# Side-chain swaps in a nanobody against an inhibitor I9 domain

A surface that mixes greasy and charged side chains poses a double problem: a binder must cover the hydrophobic groups without stranding the polar ones away from water. The site here, formed by strands and loops of an inhibitor I9 domain-containing protein from unclassified Caldilineaceae, is such a surface. All structures and binding effects described here are inferred by computation, not observed.

Target sequence: MSNEGHKKIPLALQRRIEGAPGETVYLLLHVSETGPAQIAAIERAGYVVRHETSIIPCYAVSGPARGLQALAEEAWLDRVEEDGTVQTMKQ

Starting nanobody: QVQLVESGGGSVQAGGSLRLSCAASGSTSSIHAMGWYRQAPGKQRELVAAIDNGGNTYYADFVKGRFTISRDNAKNTVYLQMNSLKPEDTAVYYCKAMVLSGSEPGYFDDYWGQGTQVTVSS

Modelled complex:
């Protein structure tokens, strides 16, 4: 993953890619553009698009942590955050 | 559950300014983003501006620096400062909140305000 790719991903998620690349993660992908090409790239990286938000250009996705290695190189991906709603529901 | 109440709409001459407010109440700690949409008669509702929890702002192309979205976290209120208004800005302006779902992991529920009318005369 390039230096520019690393900047899009929080350090905690980078460590989970390294330590548990097959672990399912729930993510919010902040993007500069939306459309079928973006959805296709997300799916090729191993993610399911759970829904696309309408207020901000964001995809809610789930899938293996390692999929971020490919997605981080996409020019239209601005940043990634972990979806906190999954952590709340895990109890 | 989140309730949204817009205010600040009204009539103004072209070139004038208005400031819209959207006050959120209820489960406001679950709000992930808020934004403004508008709908003119016979047209589809369209995004104007949005702001997320990190303070990142998003604007439709037609805004072209004329509008500014901001947030007062202490009041759970989002503002839309509208400058250099044009007759084509005439519409009902709606506040929308993107709220983390309490019942479905990784999903958001959308809440809408009732809208406030903005009328710009030439």
């Amino acid at each position: 993953m390039s230096n520019e790719g690393h900047k899009k991903i929080p350090l905690a998620l980078q460590r989970r890619i390294e330590g548990a690349p097959g672990e399912t993660v729930y993510l919010l992908l902040h993007v500069s553009e939306t459309g079928p090409a973006q959805i296709a790239a997300i799916e090729r990286a191993g993610y399911v698009v759970r829904h696309e938000t309408s207020i901000i250009p964001c995809y809610a996705v789930s899938g293996p942590a390692r999929g971020l290695q490919a997605l981080a190189e996409e020019a239209w991906l601005d940043r990634v955050e972990e979806d906190g709603t999954v952590q709340t529901m895990k109890q | 559950q989140v309730q949204l109440v817009e205010s600040g709409g009204g009539s103004v001459q072209a070139g004038g300014s208005l400031r819209l407010s959207c006050a959120a109440s209820g489960s406001t700690s679950s709000i992930h983003a808020m934004g403004w949409y508008r709908q003119a008669p016979g047209k589809q509702r369209e995004l104007v501006a949005a702001i997320d929890n990190g303070g990142n702002t998003y604007y439709a192309d037609f805004v072209k620096g004329r509008f500014t979205i901001s947030r007062d976290n202490a009041k759970n209120t989002v503002y839309l400062q509208m400058n250099s208004l044009k007759p084509e800005d005439t519409a009902v302006y709606y506040c929308k909140a993107m709220v983390l779902s309490g019942s479905e992991p990784g999903y958001f529920d959308d809440y809408w305000g009732q809208g406030t009318q903005v009328t710009v005369s030439s």

Numbering runs sequentially along each chain rather than following an antibody scheme. Every swap is in the nanobody, and each variant is built on and compared with the incumbent, the best design so far.

## Leucine 100 to arginine and phenylalanine 108 to serine

Both residues lie in CDR3, with no assignable contacts because the starting design has no reliable pose. The pair is predicted to be damaging. The variant is also poorly placed, so contacts cannot explain the decline.

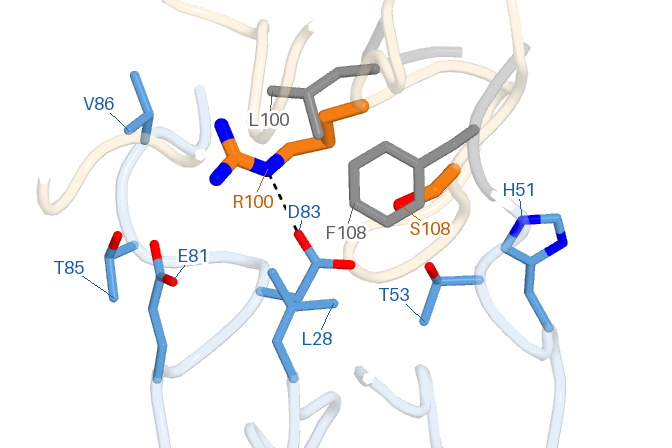
Leucine 100 to arginine and phenylalanine 108 to serine near target Leu28, His51 and Asp83, with old side chains gray, new ones orange and target residues blue. These views use one predicted model apiece and draw its polar contacts as dashes; the discussion ignores those that don't recur across predictions.

## Alanine 50 to tryptophan and tyrosine 58 to valine

These CDR2 residues likewise have no known partners. The variant is less likely to bind, by the model. It moves aromatic bulk from one position to another, but no dependable pose emerges to show why that matters.

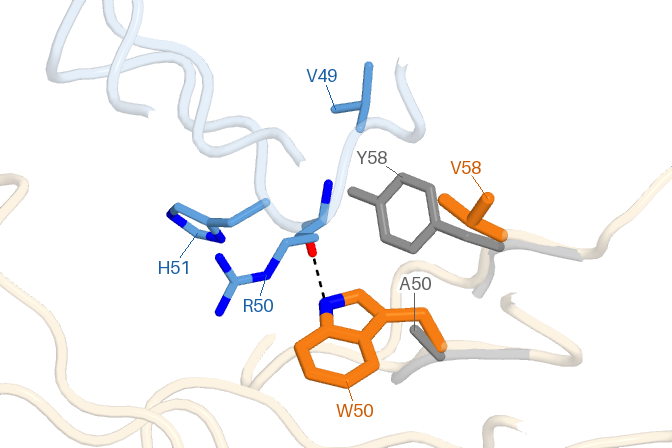
Alanine 50 to tryptophan and tyrosine 58 to valine, with target Val49, Arg50 and His51.

## Glycine 102 to proline and glycine 106 to serine

Neither CDR3 glycine has a defined contact. The swaps are predicted to be tolerated, with no gain. Replacing glycines should restrict the loop, yet its placement stays uncertain, and the starting design remains the incumbent.

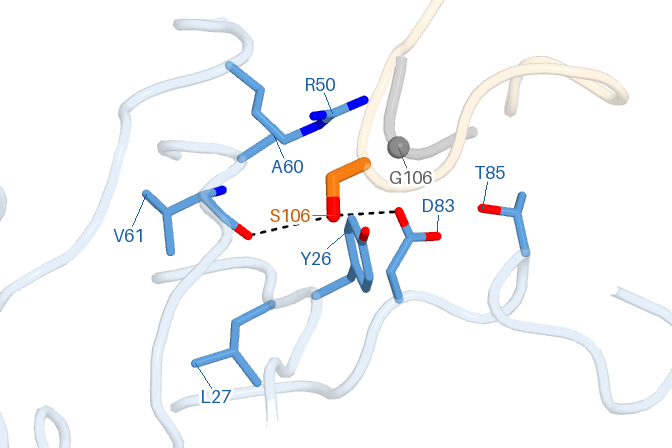
Glycine 106 to serine, with target Tyr26, Arg50 and Asp83.

## Methionine 98 to leucine and leucine 100 to arginine

Both CDR3 residues begin without established partners. The variant is predicted to bind more tightly and becomes the incumbent.

A credible pose now appears: Leu98 rests against target Thr53, while Arg100 forms a salt bridge with target Asp83 and lies against Val86. Charge pairing beside a compact hydrophobic contact plausibly anchors the loop. Arg100 brought no gain alongside Ser108, so any benefit from it seems to depend on its neighbors.

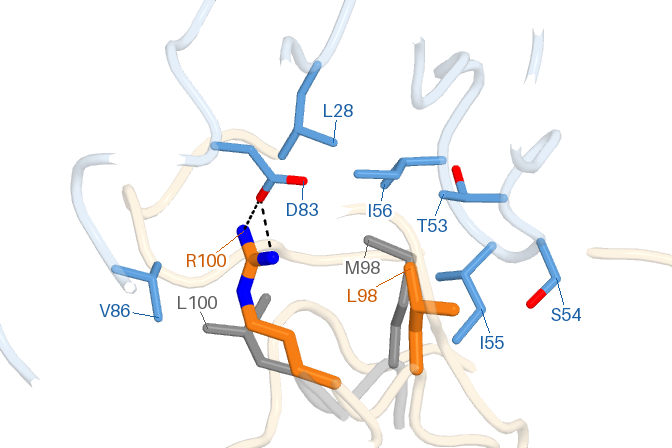
Methionine 98 to leucine and leucine 100 to arginine, with target Thr53, Asp83 and Val86.

## Proline 105 to asparagine and phenylalanine 108 to leucine

In CDR3, Pro105 lies against target Tyr26 and Asp83, and Phe108 covers target Leu28, His51 and Thr53. The swaps are computed to be strongly unfavorable. The pose becomes unreliable, perhaps because a polar amide and a smaller aliphatic group cannot replace the rings' nonpolar surfaces.

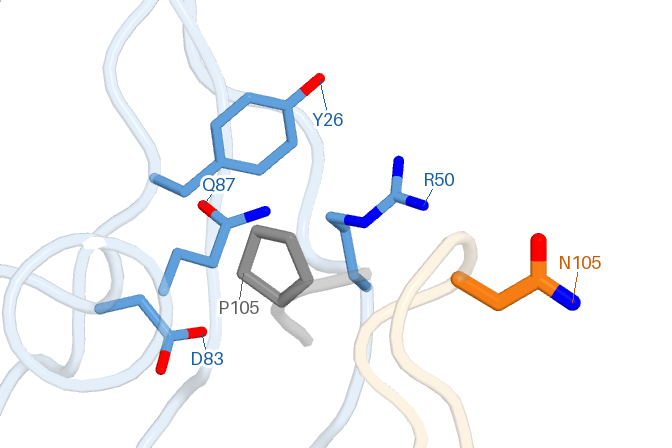
Proline 105 to asparagine, with target Tyr26, Arg50 and Asp83.

## Glutamate 104 to aspartate and glycine 106 to tyrosine

Within CDR3, Glu104 has no lasting partner, whereas the Gly106 backbone hydrogen-bonds to target Asp83. This pair is expected to hurt. Asp104 stays unengaged, and Tyr106 only grazes target Arg50 and Asp83. The hydrogen bond disappears, as does Pro105's packing against Asp83, suggesting that the bulky ring displaces the loop.

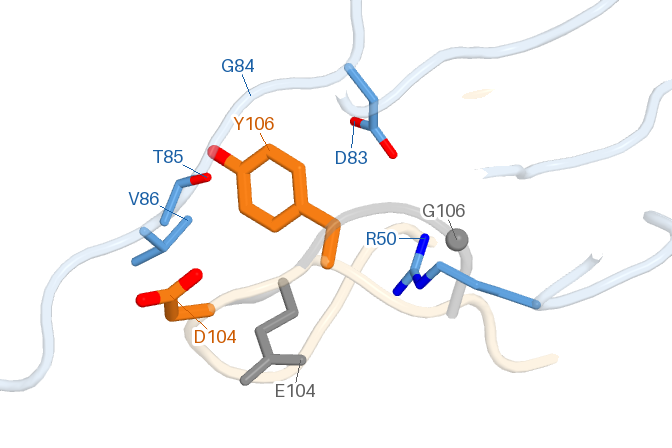
Glutamate 104 to aspartate and glycine 106 to tyrosine, with target Arg50, Asp83 and Thr85.

## Proline 105 to alanine and phenylalanine 108 to valine

Pro105 meets target Tyr26 and Asp83, while Phe108 spans target Leu28, His51 and Thr53. By the model, the variant is far less likely to bind. No trustworthy pose survives. Both replacements are nonpolar but smaller, so hydrophobic character alone appears insufficient at one or both positions.

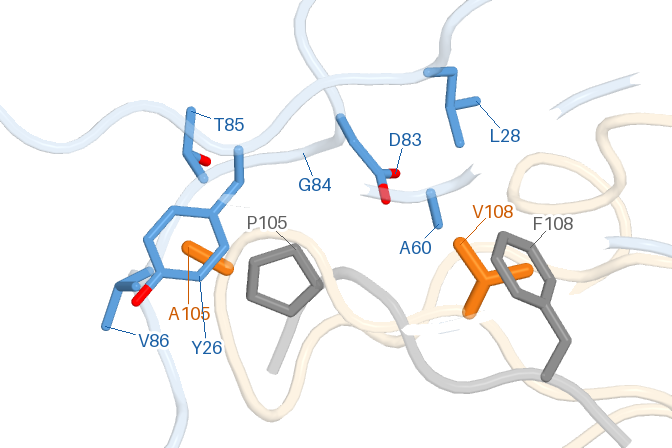
Proline 105 to alanine and phenylalanine 108 to valine, with target Tyr26, Leu28 and Asp83.

## Proline 105 to valine

This swap alters only the residue touching target Tyr26 and Asp83. It is predicted to be tolerated, and the incumbent stays. Valine keeps the same partners, so a nonpolar group of similar size seems able to replace proline. That casts more suspicion on the loss of Phe108 in the earlier pairs, without isolating it.

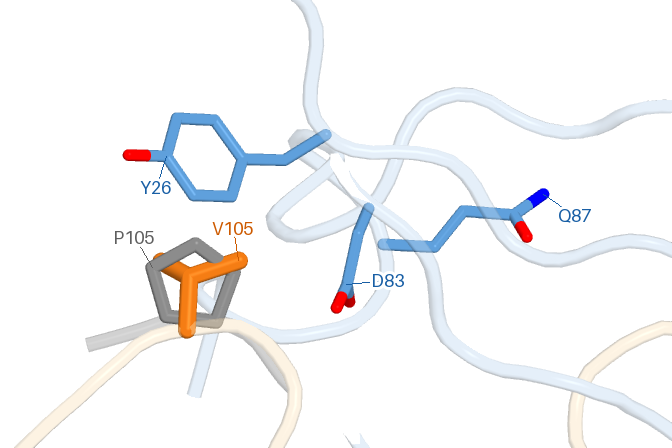
Proline 105 to valine, with target Tyr26, Asp83 and Gln87.

## Alanine 50 to leucine and lysine 96 to arginine

Ala50 in CDR2 and Lys96 in CDR3 both press against target Ile55, and Lys96 also hydrogen-bonds to target Ser54. The variant is predicted to bind much more weakly. It has no settled pose. Positive charge is preserved but both side chains grow, so crowding around Ile55 is a likely cause.

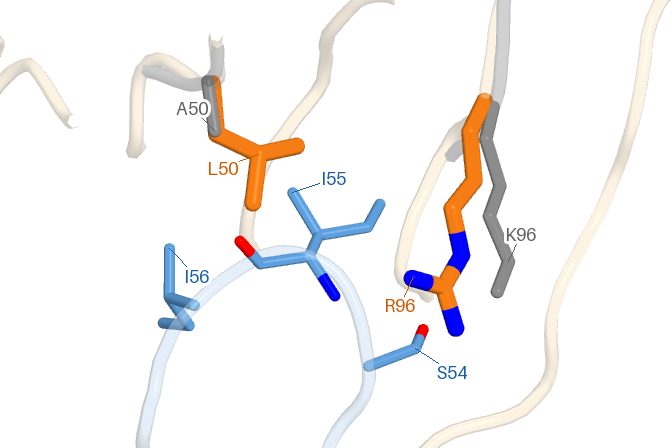
Alanine 50 to leucine and lysine 96 to arginine, with target Ser54, Ile55 and Ile56.

## Leucine 98 to phenylalanine and proline 105 to tyrosine

Leu98 contacts target Thr53, and Pro105 contacts target Tyr26 and Asp83. The two swaps are computed to be unfavorable. The model no longer places the nanobody with confidence, possibly because an aromatic ring is too large for one or both sites.

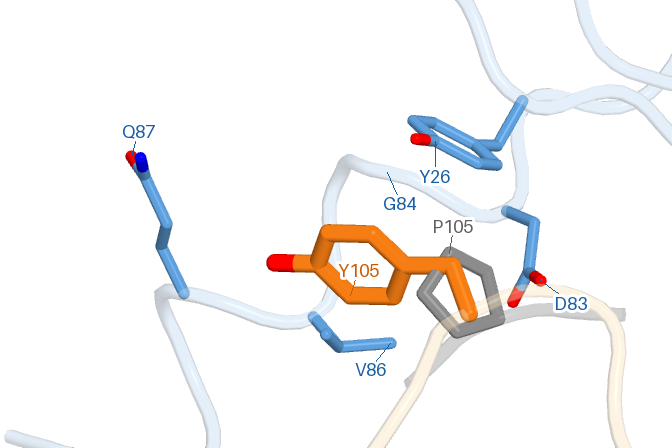
Proline 105 to tyrosine, with target Tyr26, Asp83 and Val86.

## Aspartate 52 to tyrosine and glycine 106 to serine

Asp52 in CDR2 forms a salt bridge with target Arg79, and Gly106 bonds through its backbone to target Asp83. The combination is expected to hurt badly. The pose is now uncertain. Tyrosine cannot supply the charge pair, which may matter most, since Ser106 appeared in an earlier neutral variant. That comparison, however, involved no reliable pose.

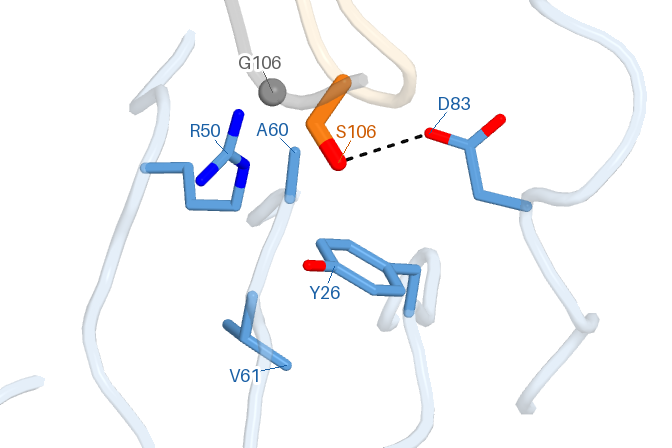
Glycine 106 to serine, with target Tyr26, Arg50 and Asp83.

## Leucine 98 to glutamine and arginine 100 to leucine

Leu98 sits on target Thr53, while Arg100 pairs with target Asp83 and touches Val86. These swaps are predicted to be severely damaging. Confidence in the pose vanishes, consistent with losing the salt bridge and making a nonpolar contact polar, though their separate costs are unknown.

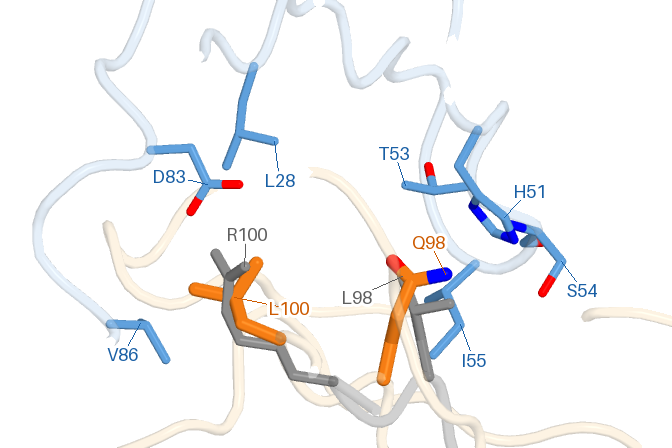
Leucine 98 to glutamine and arginine 100 to leucine, with target Thr53, Asp83 and Val86.

## Asparagine 56 to histidine and tyrosine 107 to aspartate

Asn56 in CDR2 brushes target Arg79, and Tyr107 in CDR3 brushes target Arg50. The variant is about as likely to bind, by the model, and is not kept. His56 hydrogen-bonds to and rests against Arg79, while Asp107 finds no stable partner. The changes may cancel, or both positions may be peripheral.

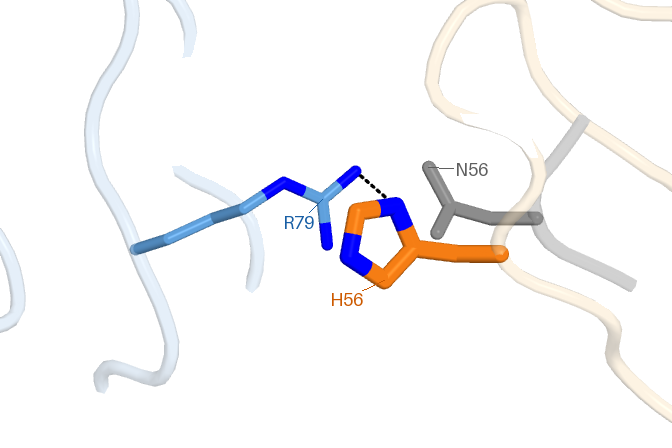
Asparagine 56 to histidine, with target Arg79.

## Histidine 32 to glutamine

His32 in CDR1 makes only glancing contact with target Leu28, Ile56 and Glu81. The swap is predicted to be advantageous, and Gln32 joins Leu98 and Arg100 in the new incumbent. Glutamine skims just Leu28 and Glu81, so added contact does not explain the gain. A flexible amide may fit this mixed surface more easily than a ring.

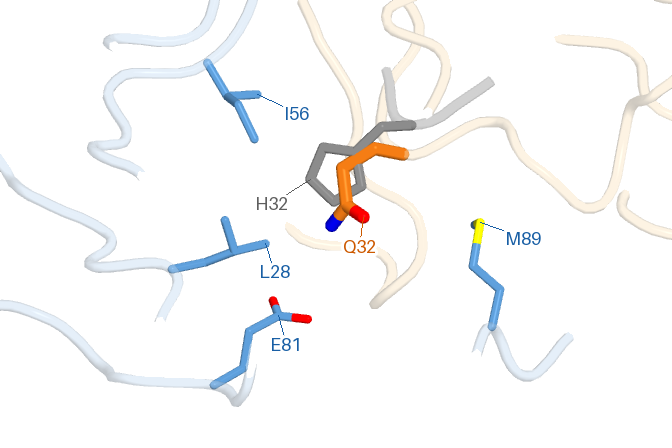
Histidine 32 to glutamine, with target Leu28, Ile56 and Glu81.

## Methionine 34 to phenylalanine

Met34 in CDR1 has marginal contact with target Ile55. The swap is computed to be neutral and is not carried forward. Phe34 is equally marginal, probably because this position usually faces the nanobody's core. Lys96 loses its hydrogen bond to target Ser54 without an evident net cost.

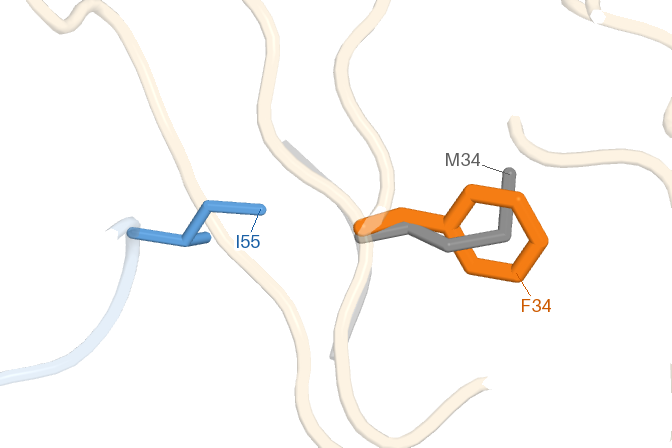
Methionine 34 to phenylalanine, with target Ile55.

## Serine 103 to tyrosine and phenylalanine 108 to serine

In CDR3, Ser103 grazes target Thr85, and Phe108 lies across target Leu28, His51 and Thr53. Binding is predicted to be far weaker. No convincing pose remains. A small polar serine would leave the phenyl ring's patch uncovered, although Tyr103 may also contribute.

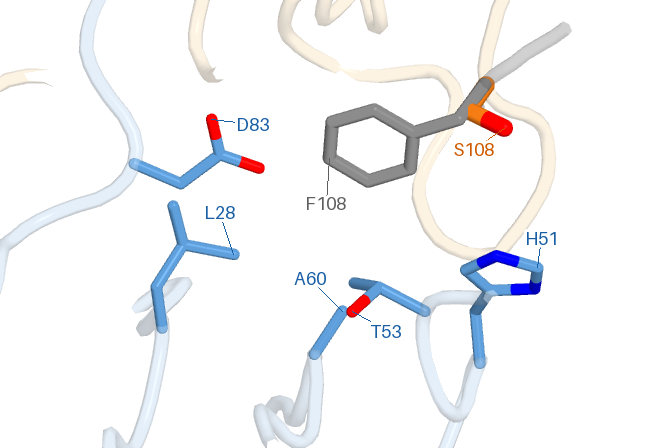
Phenylalanine 108 to serine, with target Leu28, His51 and Thr53.

## Glutamine 32 to tyrosine and proline 105 to threonine

Gln32 lightly touches target Leu28 and Glu81, while Pro105 now packs against target Tyr26, Asp83 and Thr85. The pair is expected to hurt.

Tyr32 nevertheless packs against target Leu28, His30, Ile56 and Glu81, with hydrogen bonds to His30 and Glu81. Thr105 retains only Asp83. Threonine resembles the tolerated valine in shape but carries a hydroxyl, which may suit target Tyr26 poorly. Alternatively, Tyr32's contacts may not repay the cost of burying polar groups.

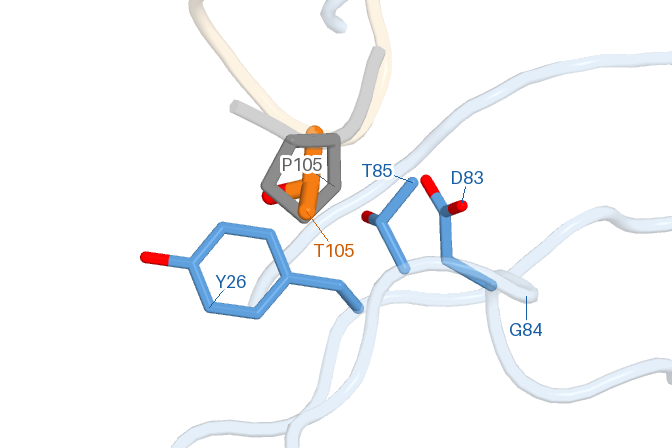
Proline 105 to threonine, with target Tyr26, Asp83 and Thr85.

## Alanine 50 to glycine and glycine 102 to serine

Ala50 in CDR2 packs against target Ile55, and Gly102 in CDR3 skims target Thr85 and Val86. The swaps are computed to be favorable, and the variant becomes the incumbent.

Gly50 hardly reaches Ile55 and Ser102 has no persistent partner, but the nanobody's Ala33 gains packing against Ile55. Removing a methyl group may let Ile55 settle closer to CDR1. This fits the poor results of variants with leucine or tryptophan at position 50, although no variant isolates that position.

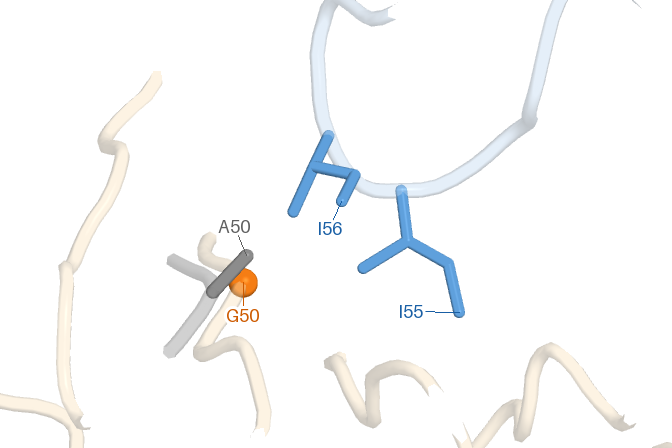
Alanine 50 to glycine, with target Ile55 and Ile56.

## What the target wants from a binder

The best design carries Gln32, Gly50, Leu98, Arg100 and Ser102. It is far more likely to bind than the start, by the model, though its interface is predicted with only moderate confidence.

Final nanobody: QVQLVESGGGSVQAGGSLRLSCAASGSTSSIQAMGWYRQAPGKQRELVAGIDNGGNTYYADFVKGRFTISRDNAKNTVYLQMNSLKPEDTAVYYCKALVRSSSEPGYFDDYWGQGTQVTVSS

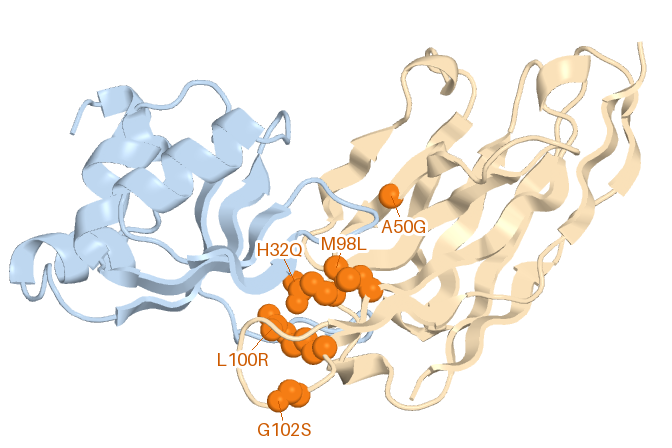
The whole final complex, with the target pale blue, the nanobody pale orange and side chains that differ from the start as orange spheres.

The predictions favor a close, uncrowded fit around the target's Ile55 loop. Nanobody Ala33 meets Ile55 and Ile56, Tyr58 covers Ile56 and Pro57, and framework Tyr37 hydrogen-bonds to the Ile55 backbone. Lys96 also packs against Ile55 and, like Asp110, bonds to target Ser54. Framework Arg71 and Asn73 contact target Met89, but no swap tests them.

They also favor complementary charges: Arg100 opposite target Asp83, supported by the Gly106 backbone, and Asp52 opposite target Arg79. Nonpolar contacts appear to need the right size, with leucine at 98 against target Thr53, proline or valine at 105 against target Tyr26, and phenylalanine at 108 against target His51. Position 50 seems best kept minimal, and position 32 favors glutamine over histidine.

Judging mostly from paired swaps, the changes to avoid are added bulk at 50, 96, 98, 105 or 106, polar groups at 98 or 105, loss of either salt bridge, and shrinking Phe108. Extra contacts alone do not ensure tighter predicted binding.